Interviewer: The starting design is an antibody Fv against a Tsi6 domain-containing protein from Pseudomonadota.

Target: MNTTNLLSKIDQALTGIELNSSGASANIESIHRQLTWCRAQLTGQPSEHKQGPLTMGLIATREFDMWGDNPELASLINEIQRAFG

Starting design: VH: EVQLLESGGGLVQPGGSLRLSCAASGFTFSDYLMSWVRQAPGKGLEWVSSIGESGSRIRYADSVKGRFTISRDNSKNTLYLQMNSLRAEDTAVYYCARNNGEKDQSSEEMDVWGQGTTVTVSS VL: QAVLTQPASLSASPGASASLTCTLRSGISVSVDSVYWYQQKPGSPPQYLLRYYQDYLKQQGSGVPSRFSGSKDASANAGILLISGLQSEDEADYYCMILHSKSQVFGGGTKLTVL

The two are predicted to dock like this:
Amino acid sequence: MNTTNLLSKIDQALTGIELNSSGASANIESIHRQLTWCRAQLTGQPSEHKQGPLTMGLIATREFDMWGDNPELASLINEIQRAFG
Amino acid sequence: EVQLLESGGGLVQPGGSLRLSCAASGFTFSDYLMSWVRQAPGKGLEWVSSIGESGSRIRYADSVKGRFTISRDNSKNTLYLQMNSLRAEDTAVYYCARNNGEKDQSSEEMDVWGQGTTVTVSS
Amino acid sequence: QAVLTQPASLSASPGASASLTCTLRSGISVSVDSVYWYQQKPGSPPQYLLRYYQDYLKQQGSGVPSRFSGSKDASANAGILLISGLQSEDEADYYCMILHSKSQVFGGGTKLTVL
Repeated sequence: MNTTNLLSKIDQALTGIELNSSGASANIESIHRQLTWCRAQLTGQPSEHKQGPLTMGLIATREFDMWGDNPELASLINEIQRAFG
Repeated sequence: EVQLLESGGGLVQPGGSLRLSCAASGFTFSDYLMSWVRQAPGKGLEWVSSIGESGSRIRYADSVKGRFTISRDNSKNTLYLQMNSLRAEDTAVYYCARNNGEKDQSSEEMDVWGQGTTVTVSS
Repeated sequence: QAVLTQPASLSASPGASASLTCTLRSGISVSVDSVYWYQQKPGSPPQYLLRYYQDYLKQQGSGVPSRFSGSKDASANAGILLISGLQSEDEADYYCMILHSKSQVFGGGTKLTVL
């Protein structure tokens, strides 16, 4: 996956979590922070220190697939995570 | 000590109803997702249903949808399973289980189990 | 095809290792999420053993000996429970579980005999 395509997927995911969440929760904030970190790696912008291994895929599976109705968003976030790992 | 205690099992005719209860103690019940898992005689484990901490998130196995209703009363630290239109294949030991409520909610392991209550559906 | 397939039985000698497999149906990748493992002895409820997503995100159940470990075999599309240094008390039924399609799905279980 090239950088332009991966950036587009990250932006799609960021939009998706805003549209598919009931506001600020610890889980949504964690996914947002991890996606933001990923985006900064691709653009060369300064970023916070990596807080540990990416876990946003597991969180998204619970939030949007197991306990939600957007398995496509969960799949997208898992795809982004695999591209960084 | 963290404990779960099921009750309400018994012998019932096909088409009948039972209500199972699970009394929780030794932990903050309202912090945990709860599940029912059953095991038919000589068979493996089958997940039946789960309910979220507040009672707003609910999932059922396809085999029980429309017949069973999971609920909880956090003021009484009690989980319930209303079973209607019972069938012979519902015969099983029914376990109450606590799902681990880790802070990032990335896990669904059932880390505490009750001893089970037996339901027998027989004509 | 069942969502999870486990061999019905497995035998191994005391002191040896047993490798218990949990194979996911074609179309479900073992890499997507954690595999959970439970032990059940006769007359008792199941007991949580461990979960494994990757080496950096795994968890041992409270009081579960370190000789129990989880892994994955991507080429076989399977979760693996390894029990090393087998002891007679390890004789039990073992179930794997995954999250799939808004459900918690168990394998059929493996009866481990320690001879």

With each chain numbered sequentially, how does the antibody sit?

Designer: The heavy chain gathers around target Met66 and Trp67, while the light chain reaches target Pro53, Asp69 and Gln81. Both meet target Leu58 and Arg62. All structures and outcomes here are computed predictions, not measurements.

Interviewer: Light-chain Tyr53 rests on target Leu58 and hydrogen-bonds to target Gln81. If I introduce Y53M, does predicted binding go down?

Designer: Yes, it drops sharply. The mutant cannot be placed reliably, so its contacts are unknown. Methionine lacks the ring and hydroxyl, which probably costs both packing and the hydrogen bond.

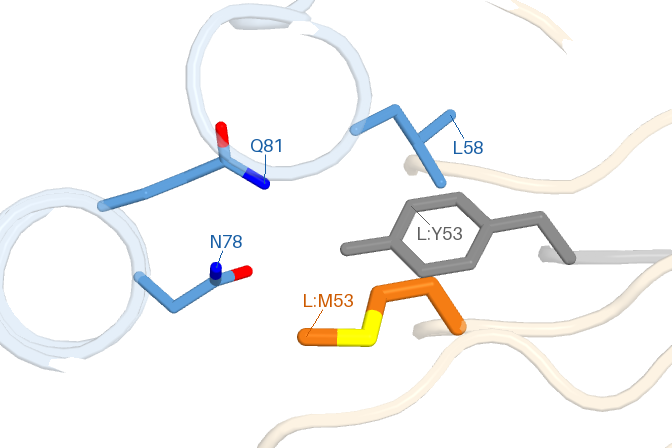
Light-chain Y53M, with the old side chain gray, the new one orange, and target Leu58, Asn78 and Gln81 blue. Only one of the repeated predictions is pictured each time, with dashes for its possible hydrogen bonds; the text follows the consensus of the predictions, so the two can differ.

Interviewer: Light-chain Ser103 just grazes target Met66. Does the S103I mutant hold on as well as the start?

Designer: No, it is predicted to hold on far less well, with no dependable binding position. A bulky, branched side chain may not fit where serine does.

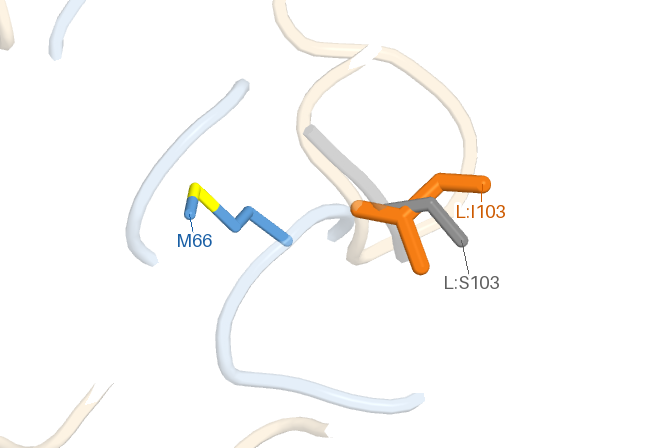
Light-chain S103I beside target Met66.

Interviewer: Were that same serine to become tyrosine, light-chain S103Y, how would the binder fare?

Designer: Likely worse than the start, though less severely than with isoleucine. Its placement is again uncertain. Both results suggest a preference for something small here.

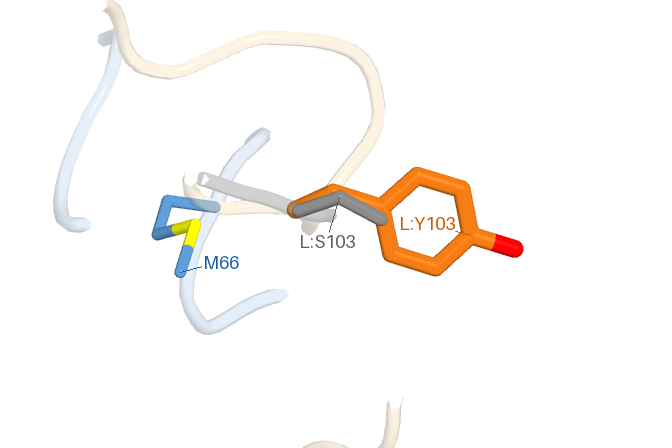
Light-chain S103Y beside target Met66.

Interviewer: Heavy-chain Ser50 lies against target Trp67. Gain, loss or no change from S50R?

Designer: A large predicted loss, with no trustworthy arrangement to inspect. A long, charged arginine plausibly crowds the space the tryptophan occupies.

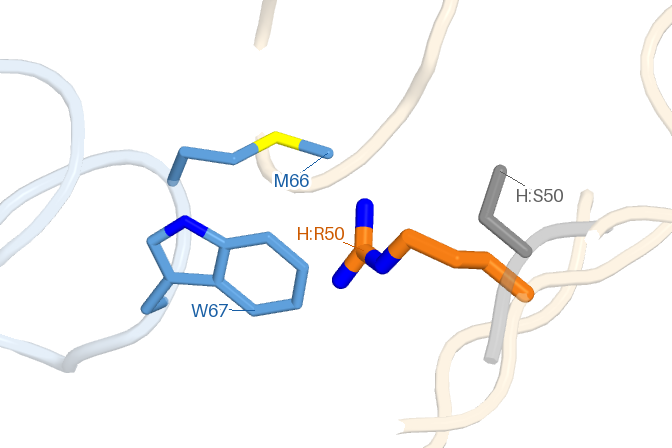
Heavy-chain S50R with target Met66 and Trp67.

Interviewer: Neither heavy-chain Glu102 nor light-chain Ser31 touches the target consistently. Is heavy-chain E102D with light-chain S31D harmful or helpful?

Designer: Helpful, by prediction, and this mutant becomes the running best. Neither new aspartate makes a steady contact, so the contacts don't explain the gain, and neither mutation can take sole credit.

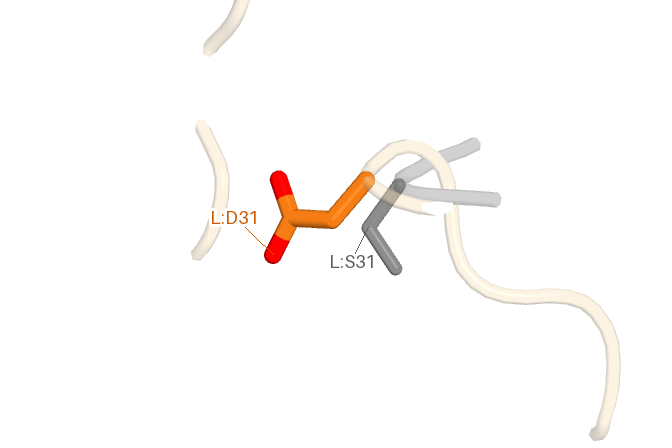
Light-chain S31D, with no target residue near enough to draw.

Interviewer: Heavy-chain Arg59 lies along target Met66 and Trp67 and hydrogen-bonds to the target backbone at Met66 and Gly68. Light-chain Gln104 brushes target Met66. Is heavy-chain R59Y with light-chain Q104E an improvement?

Designer: No, it's a predicted step backward. The tyrosine keeps only the packing against target Trp67, and the glutamate has no steady partner. Heavy-chain Leu33 loses that tryptophan, although the backbone of light-chain Val32 gains a hydrogen bond to target Thr61. The arginine's lost bonds may matter, but either mutation could contribute.

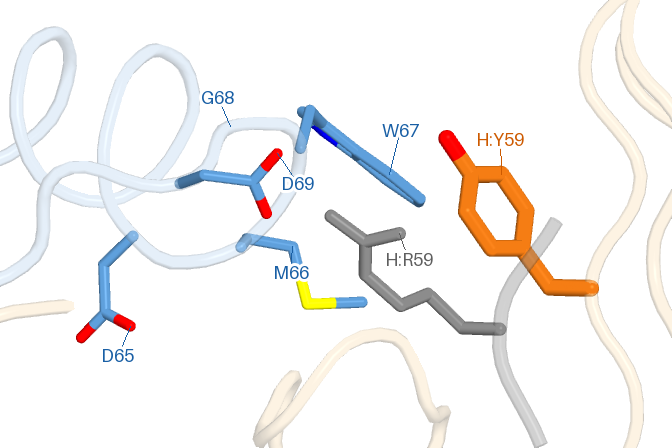
Heavy-chain R59Y with target Asp65 through Asp69.

Interviewer: Heavy-chain Gly101 has no consistent target contact. If I introduce G101D, does predicted binding go down?

Designer: No, it goes up, and the mutation is carried forward. The aspartate forms a salt bridge with target Arg62, as heavy-chain Glu108 now does too. Light-chain Val32 and Asp33 pick up target Thr61. Well-placed negative charge around the positive arginine probably helps seat the loops.

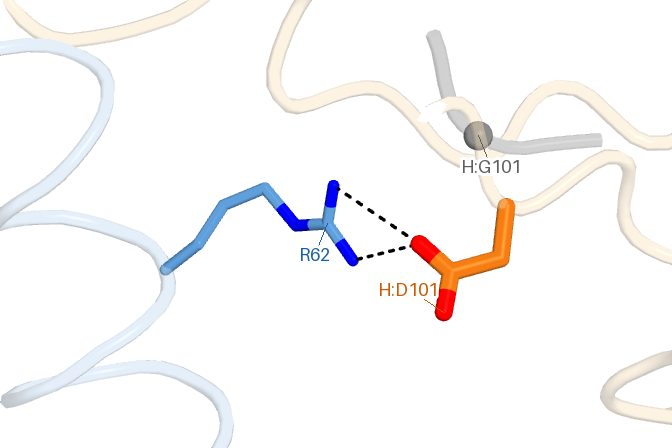
Heavy-chain G101D with target Arg62.

Interviewer: Heavy-chain Leu33 and Arg57 both press against target Trp67. Does a mutant with L33I and R57H there hold on as well as before?

Designer: No, it is expected to hold on less well. Both replacements still meet the tryptophan, so the contacts reveal neither the cause nor which mutation is responsible.

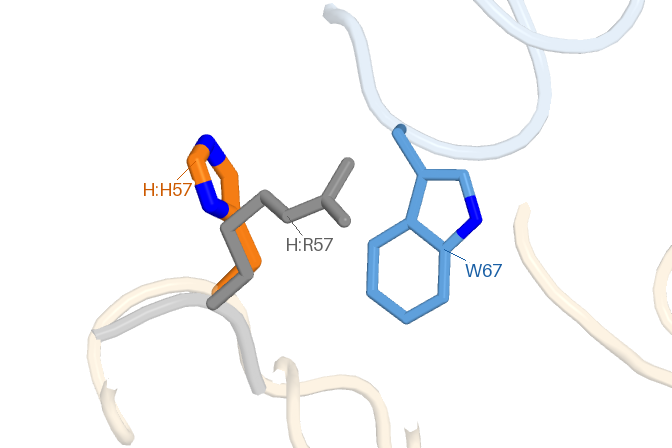
Heavy-chain R57H with target Trp67.

Interviewer: Light-chain Ser29 only just reaches target Arg82. Were the binder to carry S29Q, how would it fare?

Designer: Likely better, and it becomes the running best. Glutamine hydrogen-bonds to target Arg82, presumably because its extra length brings an acceptor within reach.

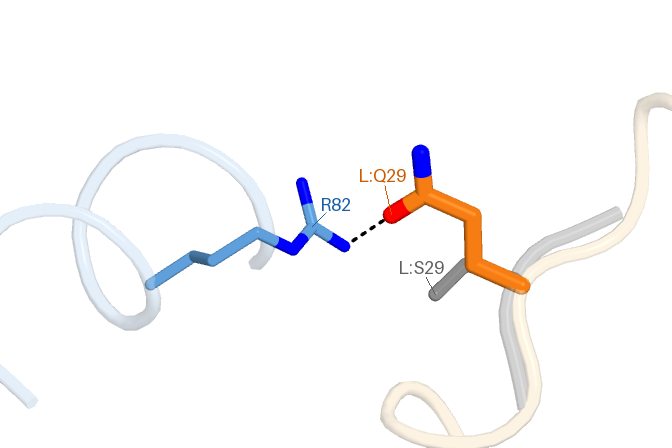
Light-chain S29Q with target Arg82.

Interviewer: Heavy-chain Asp101 pairs with target Arg62. Light-chain Val32 touches target Asn78, and its backbone bonds to target Thr61. Gain, loss or no change from heavy-chain D101Q with light-chain V32L?

Designer: A large computed loss. The glutamine has no steady contact, and heavy-chain Glu108 also loses its bridge to target Arg62. The leucine meets target Asn78 and Arg82, but its backbone bond is gone. Other residues, including light-chain Asp33 and Tyr36, take up target Arg62, apparently without compensating. The two mutations' effects can't be separated.

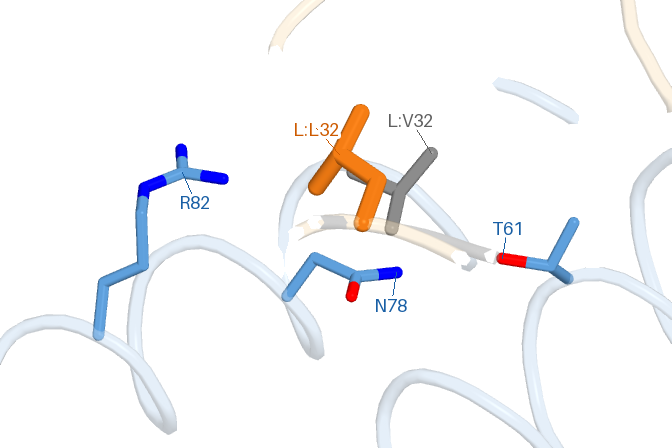
Light-chain V32L with target Thr61, Asn78 and Arg82.

Interviewer: In the running best, heavy-chain Arg59 lies against target Met66 and Trp67 and bonds to the backbone of both. Is R59Y alone harmful or helpful?

Designer: Very harmful, in the prediction. Tyrosine retains only the tryptophan packing. Heavy-chain Asp101 and Glu108 also lose their salt bridges to target Arg62, while light-chain Asp33 gains one. The arginine's backbone bonds seem to position more than its own loop.

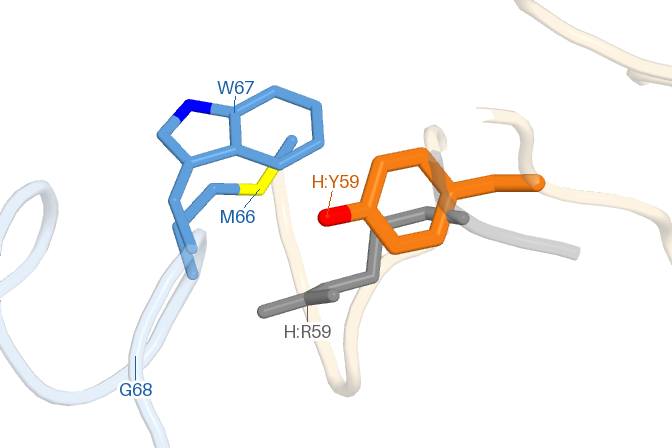
Heavy-chain R59Y with target Met66, Trp67 and Gly68.

Interviewer: Take that arginine again, along with light-chain Ser103 at the edge of target Met66. Is heavy-chain R59L with light-chain S103Q an improvement?

Designer: No, it's modelled as a step backward. Leucine keeps the packing against target Met66 and Trp67, but its side chain cannot hydrogen-bond, and glutamine still only skims the methionine. This fits a need for the arginine's polar end, though enlarging the serine may also cost something.

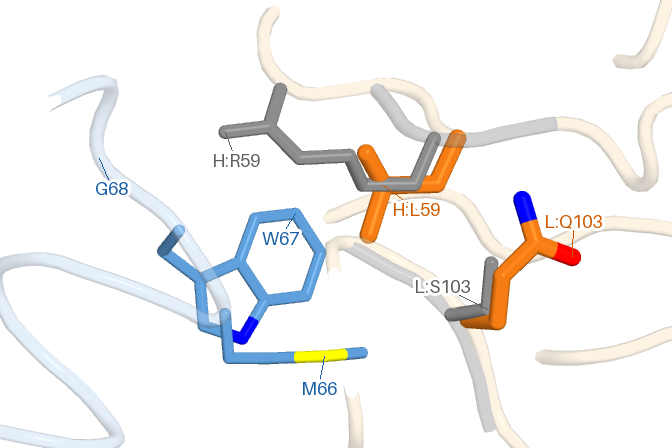
Heavy-chain R59L and light-chain S103Q with target Met66, Trp67 and Gly68.

Interviewer: Heavy-chain Arg57 touches target Trp67 and sits near the like charge of target Arg62. Light-chain Gln104 grazes target Met66. If I introduce heavy-chain R57I and light-chain Q104I, does predicted binding go down?

Designer: Yes, steeply. The heavy-chain isoleucine keeps contact with the tryptophan, the light-chain one settles against the methionine, and the like-charge pairing disappears. That all looks favorable, so the contacts don't account for the drop.

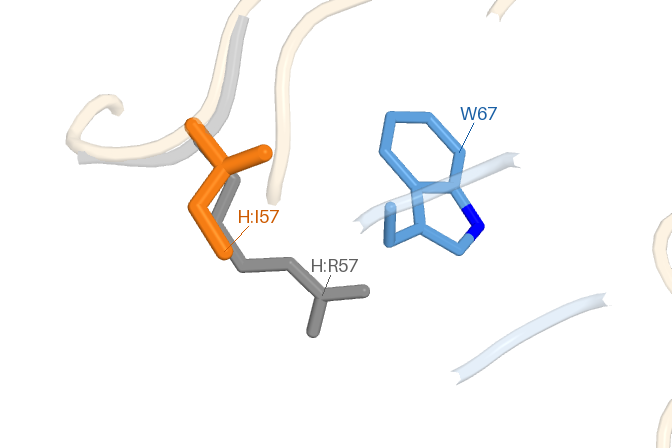
Heavy-chain R57I with target Trp67.

Interviewer: Light-chain Ser34 makes glancing contact with target Leu58. Does the S34T mutant hold on as well as before?

Designer: No, its predicted hold is weaker. Threonine touches the leucine just as lightly. New hydrogen bonds reach target Asp65 and Gly68, but light-chain Val32 and Asp33 lose their contacts with target Thr61. The added methyl may nudge their loop aside.

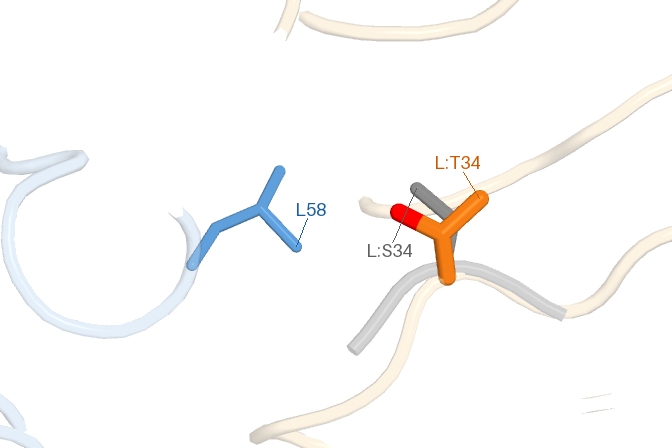
Light-chain S34T with target Leu58.

Interviewer: Heavy-chain Leu33 meets target Trp67, and heavy-chain Ser106 nestles against target Leu58 and Ile59. How would the binder fare with L33I and S106G there?

Designer: Likely worse than the running best. Isoleucine keeps the tryptophan contact, but glycine only brushes target Leu58 and Arg62, and light-chain Leu99 comes off that arginine. Lost packing is a plausible cause, although heavy-chain L33I may share the blame.

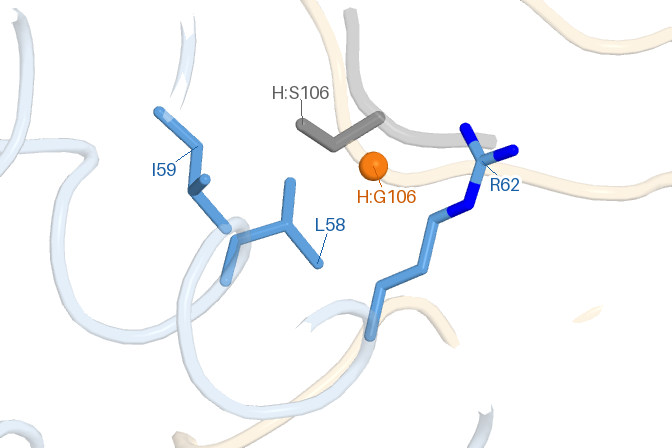
Heavy-chain S106G with target Leu58, Ile59 and Arg62.

Interviewer: Heavy-chain Ser107 lightly touches target Arg62. Gain, loss or no change from S107D?

Designer: A predicted loss. The new aspartate and light-chain Asp33 both form salt bridges with target Arg62, but heavy-chain Asp101 loses its own, and heavy-chain Ser106 loses its packing against target Leu58 and Ile59. The added acid appears to compete for an arginine that is already well paired.

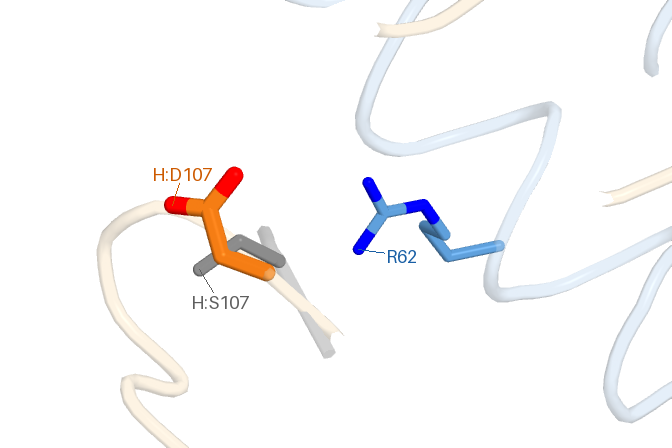
Heavy-chain S107D with target Arg62.

Interviewer: Which design comes out best overall?

Designer: The one carrying heavy-chain G101D and E102D with light-chain S29Q and S31D. It is predicted to bind far better than the start, with a confidently modelled interface.

Final design: VH: EVQLLESGGGLVQPGGSLRLSCAASGFTFSDYLMSWVRQAPGKGLEWVSSIGESGSRIRYADSVKGRFTISRDNSKNTLYLQMNSLRAEDTAVYYCARNNDDKDQSSEEMDVWGQGTTVTVSS VL: QAVLTQPASLSASPGASASLTCTLRSGIQVDVDSVYWYQQKPGSPPQYLLRYYQDYLKQQGSGVPSRFSGSKDASANAGILLISGLQSEDEADYYCMILHSKSQVFGGGTKLTVL

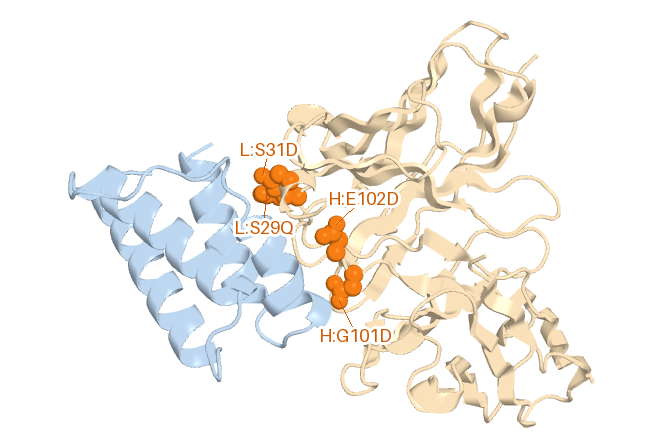
The whole final complex, with the target pale blue, the binder pale orange and side chains that differ from the start as orange spheres.

Interviewer: What does this target want from a binder?

Designer: The predictions favor carefully placed partners for two target arginines. Target Arg62 pairs with heavy-chain Asp101 and Glu108. Target Arg82 hydrogen-bonds to light-chain Gln29 and, in the final model, forms a salt bridge with light-chain Asp31. Nearby in the same interface, target Asp69 pairs with the positive light-chain Lys102.

At target Met66 and Trp67, they favor packing combined with hydrogen bonds to the backbone. Heavy-chain Arg59 supplies both, with further packing from heavy-chain Leu33 and Arg57 and light-chain Leu99. Target Leu58 is covered by heavy-chain Ser106, light-chain Leu57 and light-chain Tyr53, which also bonds to target Gln81. Light-chain Tyr56 meets target Pro53 and Leu54, while light-chain Val32 and Asp33 hold target Thr61.

They disfavor enlarging the serines at heavy-chain 50 and light-chain 34 and 103, giving up the hydrogen bonds of heavy-chain Arg59 or light-chain Tyr53, and adding an acid at heavy-chain 107, where the new salt bridge comes at the expense of existing contacts.